Interviewer: We start with a 93-residue minibinder, and the target is a DUF3846 domain-containing protein from Bacillota.

Target sequence: MKILICEPGKHPYEKDIEHTLENLQKIVGGYIQAIYPYDEQVAVICNEDGIFLDLEWNRVVEKYGPIKGTFFICGLDFDDFCDLTDEQIKRYKKRFWNPEMLIPTPDGMIQVVISE

Starting design: MSILEALREQRKRRKGRFGLKKILMKKEMQDQFKNNKSAYKMLFKAASKIIKKNNPDKGSIENIKKIRNLMEKYGLDTEEFDKELAKVLKELQ

This is the structural model for those sequences.
């Protein structure tokens, strides 16, 4: 299963993994949560317990909010996760290319995007 | 069984975590800010990453200004930050 991995402070990269719950959980370091922020057949997979863990803030994801720790993007085919297409990989690499700094304040989370 | 079906079964066993998650996120933000040293380190680290880029653009400079304004707004000492910023701006000449 071809996915796009996004680590805190890094550019996203492709990886081919076995299609198992165990391997998905290994990537995020625990129980997984699936998010559906886009109007296409993709899912954003992050650590369900991320805010309880001592993980780095990563990115703000549309419709959901800030994510802690490593997340990845995969395709969605009926009732299962599947490969991203080459076109989807190109688009989401661009979308998440620039690392973000997320700064918690009393007024909420401040997102600072680091261009280039 | 699909991974999505396995995930649905996992979530049934982990009832009630969504409400708790929202409360803990708010608490995490408050706890980090109550420790002014942590807030200073986070803001300084963010600005330093932008400053250490070889060729910061106009958008990056505006983000540095936002970070400094936040430091002032919340009563954080900006002296060390300003010294580091001055060094980097001098090198860009």
């Amino acid at each position: 299963m071809k996915i796009l991995i996004c680590e805190p402070g890094k550019h996203p990269y492709e990886k081919d993994i076995e299609h198992t719950l165990e391997n998905l959980q290994k990537i995020v370091g625990g129980y997984i949560q699936a998010i559906y922020p886009y109007d296409e057949q993709v899912a954003v997979i992050c650590n369900e317990d991320g805010i309880f863990l001592d993980l780095e803030w990563n990115r703000v994801v549309e419709k959901y909010g800030p994510i802690k720790g490593t997340f990845f993007i995969c395709g969605l085919d009926f009732d299962d996760f599947c490969d991203l297409t080459d076109e989807q990989i190109k688009r989401y690499k661009k979308r998440f290319w620039n690392p973000e700094m997320l700064i918690p304040t009393p007024d909420g989370m401040i997102q600072v995007v680091i261009s280039e | 069984m699909s991974i999505l079906e396995a995930l649905r079964e996992q979530r049934k066993r982990r009832k009630g975590r969504f409400g708790l998650k929202k409360i803990l996120m708010k608490k995490e933000m408050q706890d980090q800010f109550k420790n002014n040293k942590s807030a200073y380190k986070m803001l300084f680290k963010a600005a330093s990453k932008i400053i250490k880029k070889n060729n910061p653009d106009k958008g990056s400079i505006e983000n540095i200004k936002k970070i400094r304004n936040l430091m002032e707004k919340y009563g954080l000492d900006t002296e060390e930050f300003d010294k580091e910023l001055a060094k980097v701006l001098k090198e860009l000449q």

How does the binder sit?

Designer: It has no reliable placement on the target. Every structure and binding outcome here is computed, and none is measured.

Interviewer: Each design is compared with the template, the best so far. Take M29Q in binder helix 2, where the methionine has no established partner. The variant and the template bind about equally: true or false?

Designer: False; the variant is predicted to bind worse. Neither has a trustworthy pose, so contacts cannot explain why.

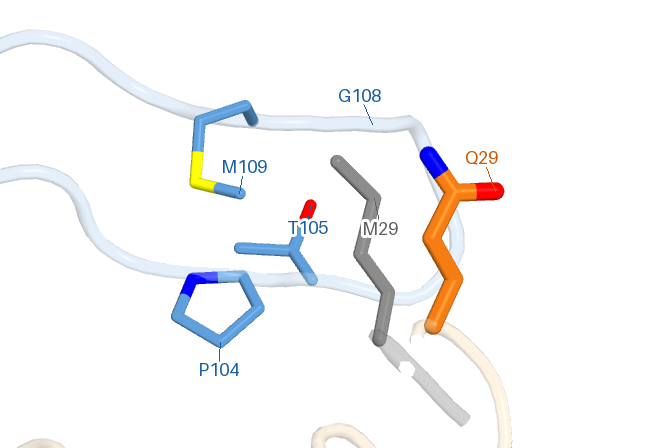
M29Q near target Pro104, Thr105, Gly108 and Met109; close-ups show the old side chain gray, the new one orange and target residues blue. Dashes in these pictures mark polar contacts in a single prediction; the text follows the consensus of the predictions, so the two can differ.

Interviewer: Predict the consequence of K21N+Q32S, both in helix 2 and without known contacts.

Designer: Probably no change in engagement. The placement stays uncertain, and the template stands.

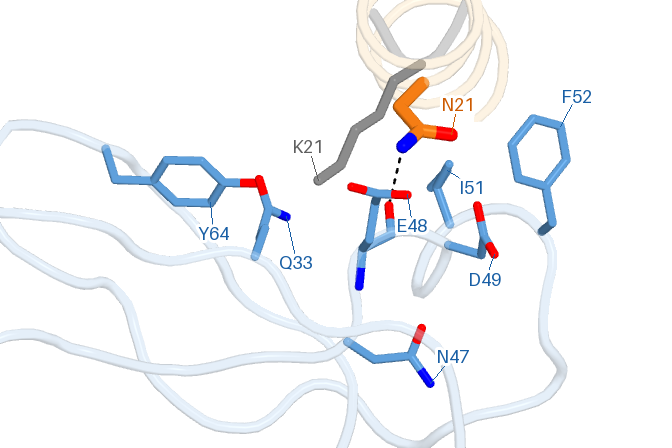
K21N near target Gln33, Glu48, Ile51 and Phe52.

Interviewer: Tell me whether Q10R+R17K, in helices 1 and 2, affects binding. Again, neither old residue has a defined partner.

Designer: It doesn't appear to in the predictions. There is still no dependable interface to interpret.

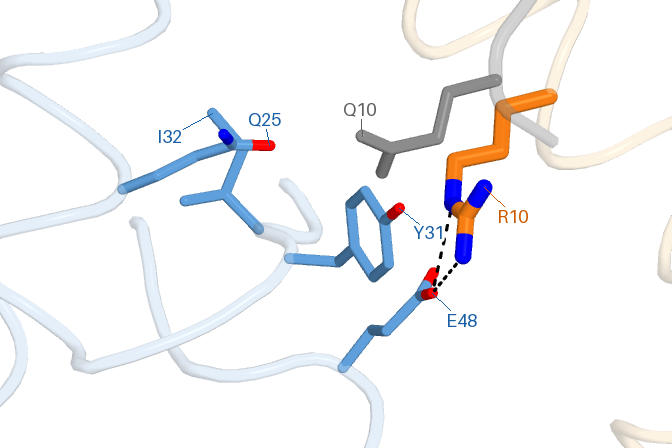
Q10R near target Tyr31, Ile32 and Glu48.

Interviewer: Does E28I+N63Q, replacing residues without settled contacts in helices 2 and 4, make a better binder?

Designer: Yes, it is predicted to, and this becomes the template. A pose emerges, with binder Ile28 against target Ile51 and Pro104, and binder Gln63 against target Val112. Isoleucine plausibly suits that nonpolar surface better than a charged glutamate, but the mutations arrive together, so neither gets sole credit.

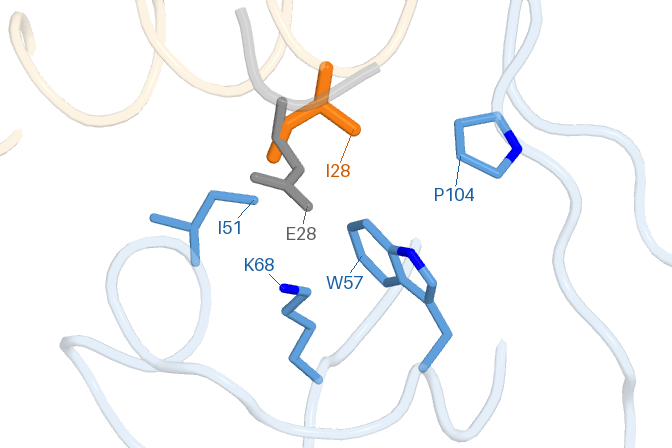
E28I near target Ile51, Trp57 and Pro104.

Interviewer: Report the expected outcome of Q32S alone. Binder Gln32, in helix 2, now rests on target Pro104.

Designer: Likely improved, and it is carried forward. Serine keeps that contact and adds a hydrogen bond to the proline's backbone, though binder Leu70 loses target Ile110. The short side chain probably puts its hydroxyl at a suitable distance. Its earlier trial, paired with K21N, had no settled interface to build on.

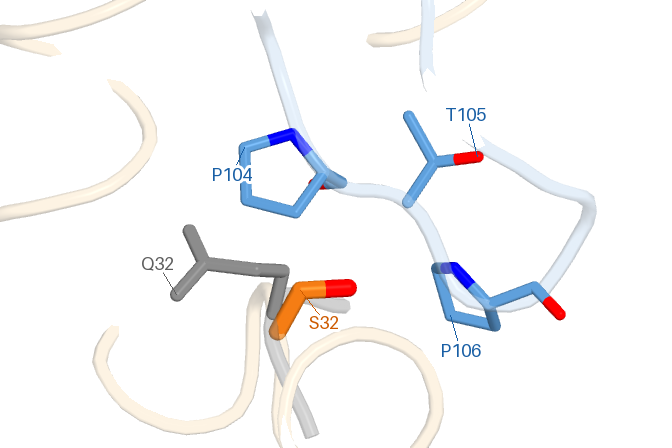
Q32S near target Pro104, Thr105 and Pro106.

Interviewer: Is L70H an improvement? Binder Leu70, in helix 4, lies against target Thr105.

Designer: No, it's a predicted step backward. Histidine touches both Thr105 and Ile110 of the target, so lost contact is not the explanation. Its polar ring may suit the spot less well than leucine.

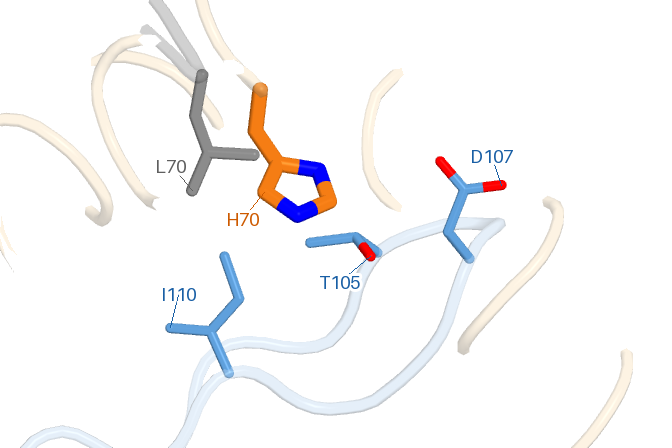
L70H near target Thr105, Asp107 and Ile110.

Interviewer: In helix 3, binder Lys49 leans on target Met101. The K49V variant and the template bind about equally: true or false?

Designer: False; the variant is predicted to bind better and becomes the template. Valine meets target Val112 instead, plausibly a better match for a nonpolar strand. Binder Gln63 gains a hydrogen bond to the backbone of target Gln111, and binder Leu70 and Tyr74 reach target Asp107, while binder Leu43 leaves target Ile103.

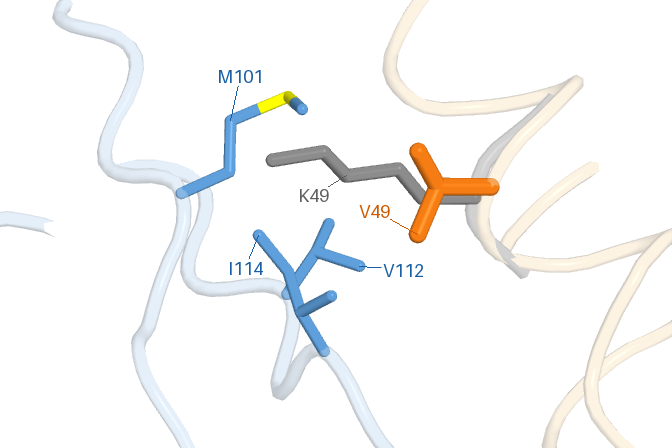
K49V near target Met101, Val112 and Ile114, with the old binder laid onto the new pose.

Interviewer: Predict the consequence of M42F. This helix 3 methionine sits against target Ile103.

Designer: Probably much weaker engagement. Phenylalanine touches target Met101 as well as Ile103, but binder Val49 loses target Val112 and binder Tyr74 loses target Asp107. The rigid ring may shift the helices where flexible methionine fits.

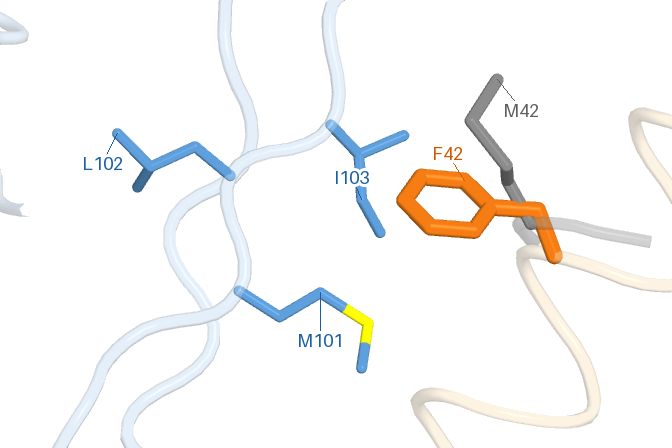
M42F near target Met101, Leu102 and Ile103.

Interviewer: Tell me whether M29Q+N54Q affects binding. Binder Met29 now covers target Pro104, Gly108 and Met109, while binder Asn54, in a loop, has no steady partner.

Designer: It seems to: predicted binding weakens. Gln29 keeps only target Gly108, Gln54 makes no lasting contact, and binder Val49 moves from target Val112 to Met101. I suspect position 29, but this pair cannot settle it.

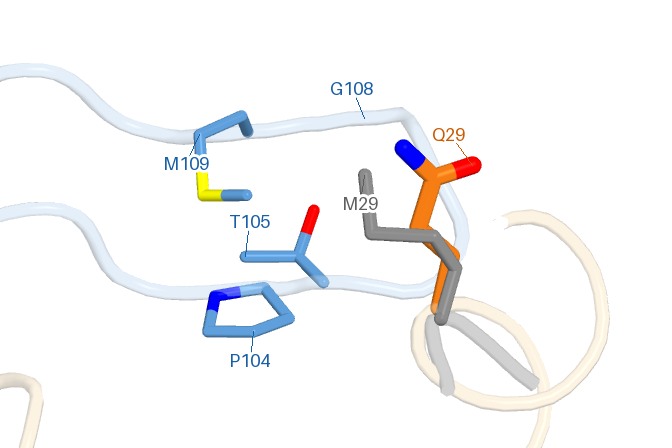
M29Q near target Pro104, Thr105, Gly108 and Met109.

Interviewer: Does M29Q alone, replacing that same methionine, make a better binder?

Designer: No, a worse one by prediction. Glutamine only grazes the target's Pro104 to Met109 turn, and binder Val49 again loses target Val112. A polar amide seems a poor substitute for methionine's nonpolar cover.

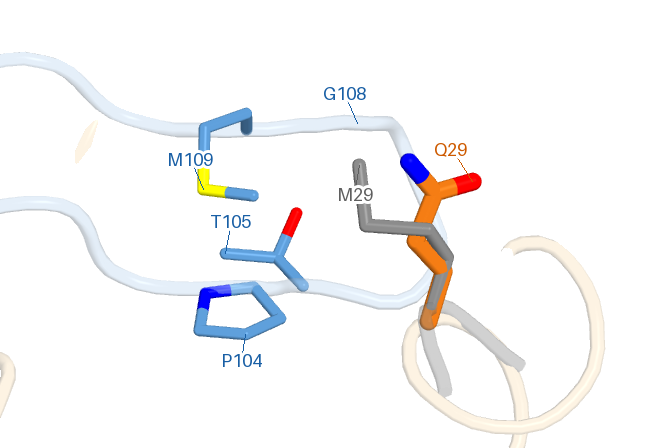
M29Q alone near target Pro104, Thr105, Gly108 and Met109.

Interviewer: Report the expected outcome of N54Q alone, at that unengaged loop position.

Designer: Likely comparable, so the template stays. Glutamine merely brushes target Glu116, which supports M29Q as the source of the pair's decline.

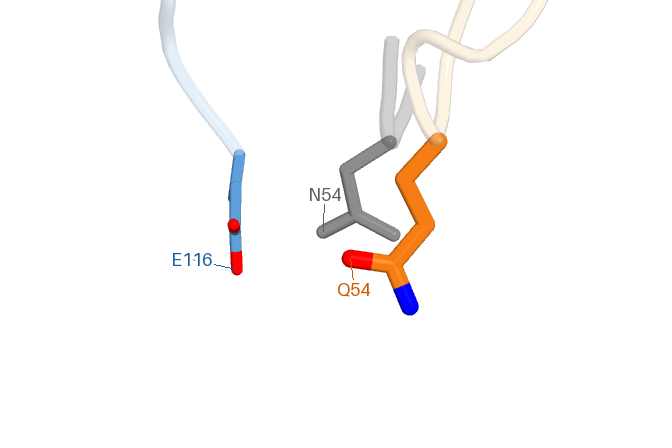
N54Q near target Glu116.

Interviewer: Is R11F+R14H, in helix 1, an improvement? Binder Arg11 skims target Glu48, while binder Arg14 lies against target Tyr31 and Glu48 and forms salt bridges with Glu48 and Asp49.

Designer: No, it's predicted to be a step backward. Phe11 finds no steady partner, and His14 stays against Tyr31 and Glu48 without the salt bridges. Binder Ile3 and Lys21 also lose contacts. A shorter, mostly neutral histidine probably serves this acidic loop poorly, though the mutations are not separated.

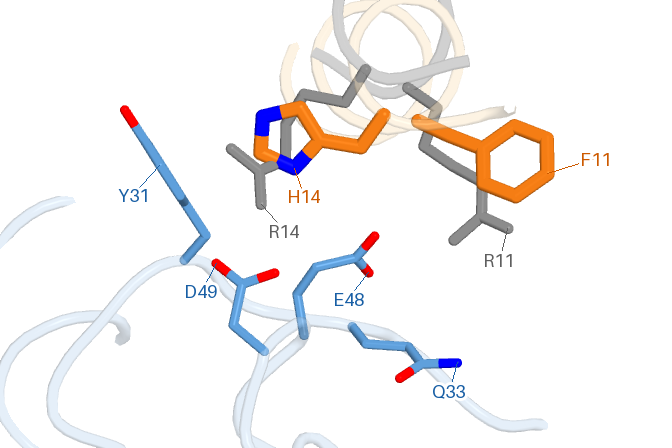
R14H and R11F near target Tyr31, Glu48 and Asp49.

Interviewer: Binder Ser2, in the opening loop, touches target Asp80 and hydrogen-bonds to the backbone of target Asp79. The S2T variant and the template bind about equally: true or false?

Designer: True, about equally in the predictions, so it is not kept. Threonine only grazes Asp79, suggesting that the hydrogen bond is dispensable.

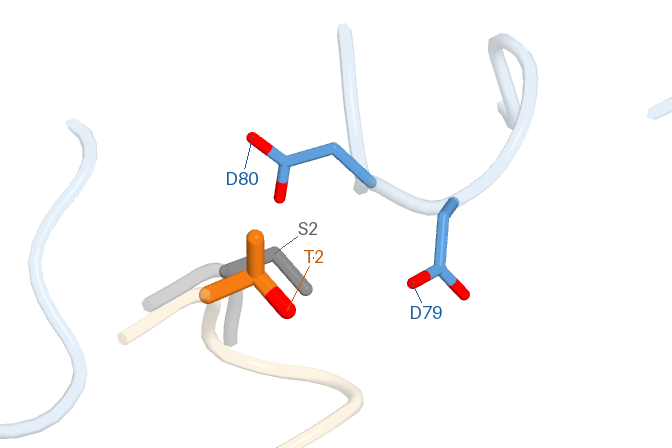
S2T near target Asp79 and Asp80.

Interviewer: Predict the consequence of I67L. This helix 4 isoleucine makes only slight contact with target Ile110.

Designer: Probably much weaker engagement. Leucine settles against target Ile103 and Ile110, while binder Val49 trades target Val112 for Met101. The different branching may disturb how the helices sit, but the contacts don't explain so large a drop.

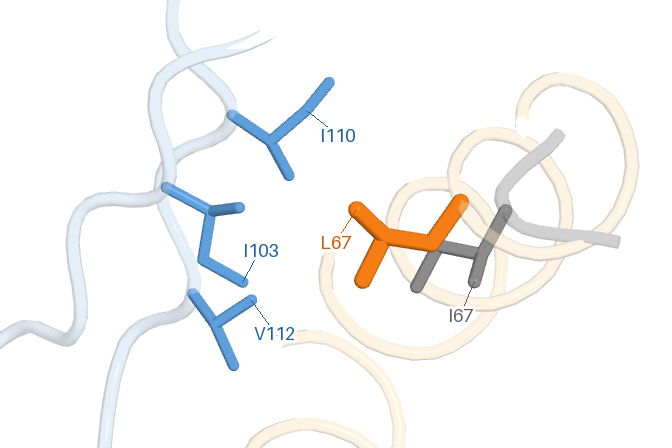
I67L near target Ile103, Ile110 and Val112.

Interviewer: Tell me whether M25F affects binding. Binder Met25, in helix 2, rests on target Ile51 and Trp57.

Designer: It doesn't appear to in the predictions, so methionine stays. Phenylalanine keeps both partners and adds target Pro66 and Met109, while binder Arg14 and Lys21 stop pressing against target Glu48. Val49 makes the same shift to target Met101, so that shift need not be costly. The site seems to accept a larger nonpolar group without rewarding it.

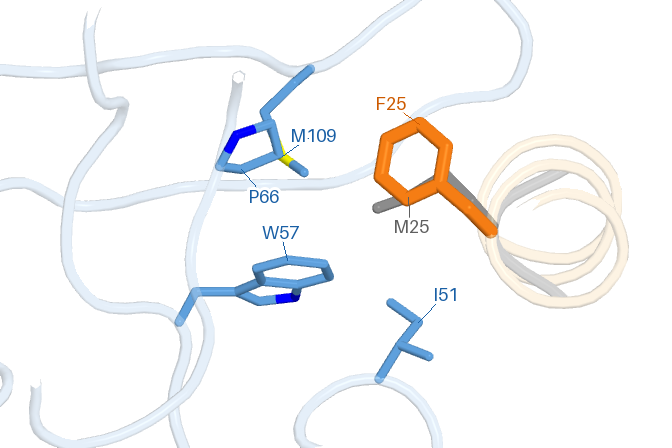
M25F near target Ile51, Trp57, Pro66 and Met109.

Interviewer: Does L24E+I28E, in helix 2, make a better binder? Leu24 contacts target Ile51 and Phe52, and Ile28 contacts target Ile51 and Pro104.

Designer: No, it is predicted to be far worse, and the binder no longer has a reliable placement. Burying negative charges against that nonpolar patch is probably costly, although each mutation's share is unknown.

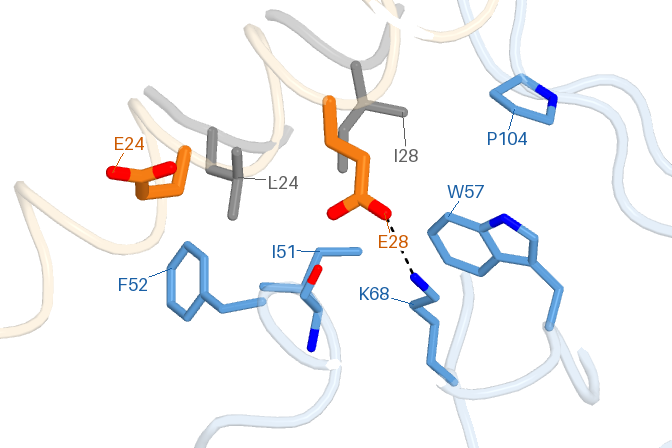
I28E and L24E near target Ile51, Phe52 and Pro104.

Interviewer: Report the expected outcome of R11V, replacing the arginine that skims target Glu48.

Designer: Likely comparable, and it is not adopted. Valine has no steady partner, so Arg11 looks expendable. That points toward R14H in the earlier pair, though phenylalanine at 11 is never tested alone.

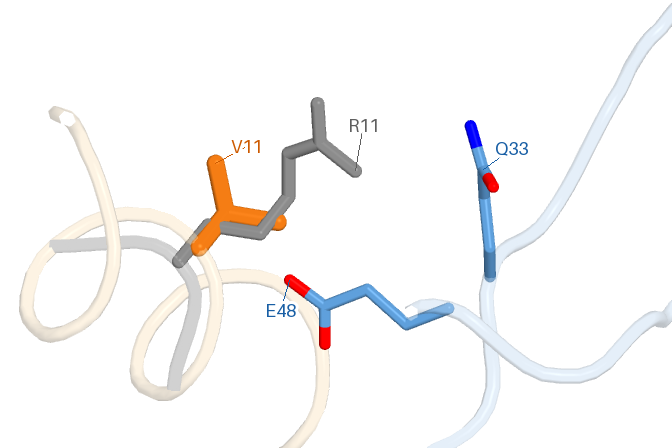
R11V near target Gln33 and Glu48.

Interviewer: Is R17K an improvement? Binder Arg17, in helix 2, forms a salt bridge with target Asp49 and lies against target Phe52.

Designer: No, it's a large predicted step backward. Lysine keeps the salt bridge but loses Phe52, and binder Lys21 loses its hydrogen bond to target Gln33. Arginine's flat guanidinium group probably offers a fit against the ring that charge alone cannot replace. The earlier neutral result, alongside Q10R, had no settled interface to disrupt.

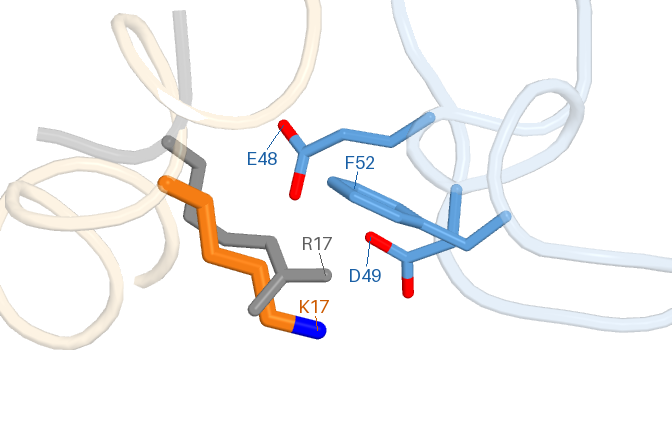
R17K near target Glu48, Asp49 and Phe52.

Interviewer: Back to binder Met25, against target Ile51 and Trp57. The M25K variant and the template bind about equally: true or false?

Designer: False; the variant is predicted to bind far worse. Lysine keeps Ile51 but loses Trp57, and binder helix 1 loses contacts with target Phe81 and Glu48. Since phenylalanine is tolerated, the likely problem is charge in a nonpolar site.

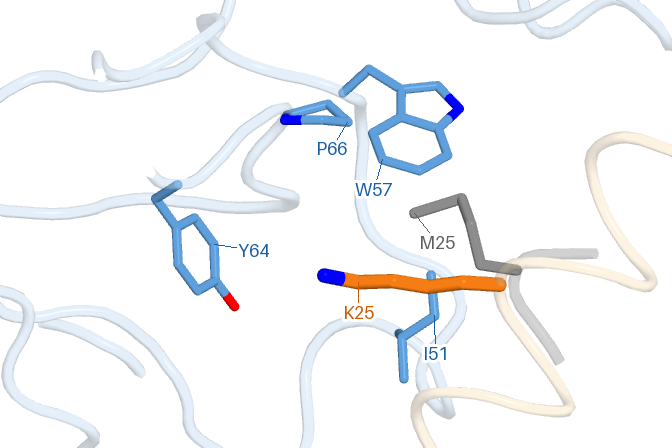
M25K near target Ile51, Trp57, Tyr64 and Pro66.

Interviewer: Which design is best overall?

Designer: The one carrying E28I+Q32S+K49V+N63Q. It is predicted to bind far better than the start, with a confidently modelled interface.

Final design: MSILEALREQRKRRKGRFGLKKILMKKIMQDSFKNNKSAYKMLFKAASVIIKKNNPDKGSIEQIKKIRNLMEKYGLDTEEFDKELAKVLKELQ

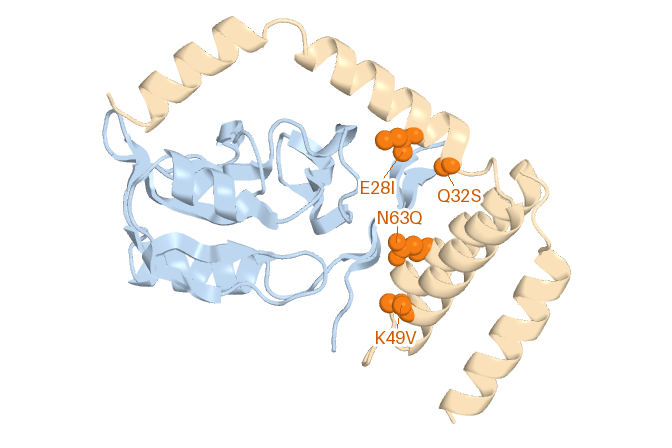
The final complex, with the target pale blue, the binder pale orange and side chains that differ from the start as orange spheres.

Interviewer: What does this target want from a binder?

Designer: The predictions favor a nonpolar face on helix 2, with binder Leu24, Met25, Ile28 and Met29 covering target Ile51, Phe52, Trp57, Pro104 and Met109. Beside it, they favor arginine at binder 17, and probably 14, for the target's acidic Glu48 and Asp49 loop, and a small serine at 32 to bond with the backbone of target Pro104.

Along the target's last strands, they favor binder Met42 on Ile103, Val49 on Val112 and Gln63 at the backbone of Gln111, with binder Ile67 and Leu70 left alone. Binder Ile3, Leu4 and Leu7 also gather around target Phe81, though no mutation tests them. Binder positions 2, 11 and 54 tolerate the single changes tried.

The predictions argue against charged or polar groups on the nonpolar face, and against a bulky ring at 42. They also warn against assuming that similar residues are interchangeable, as with R17K and I67L, or that more contacts make a better design.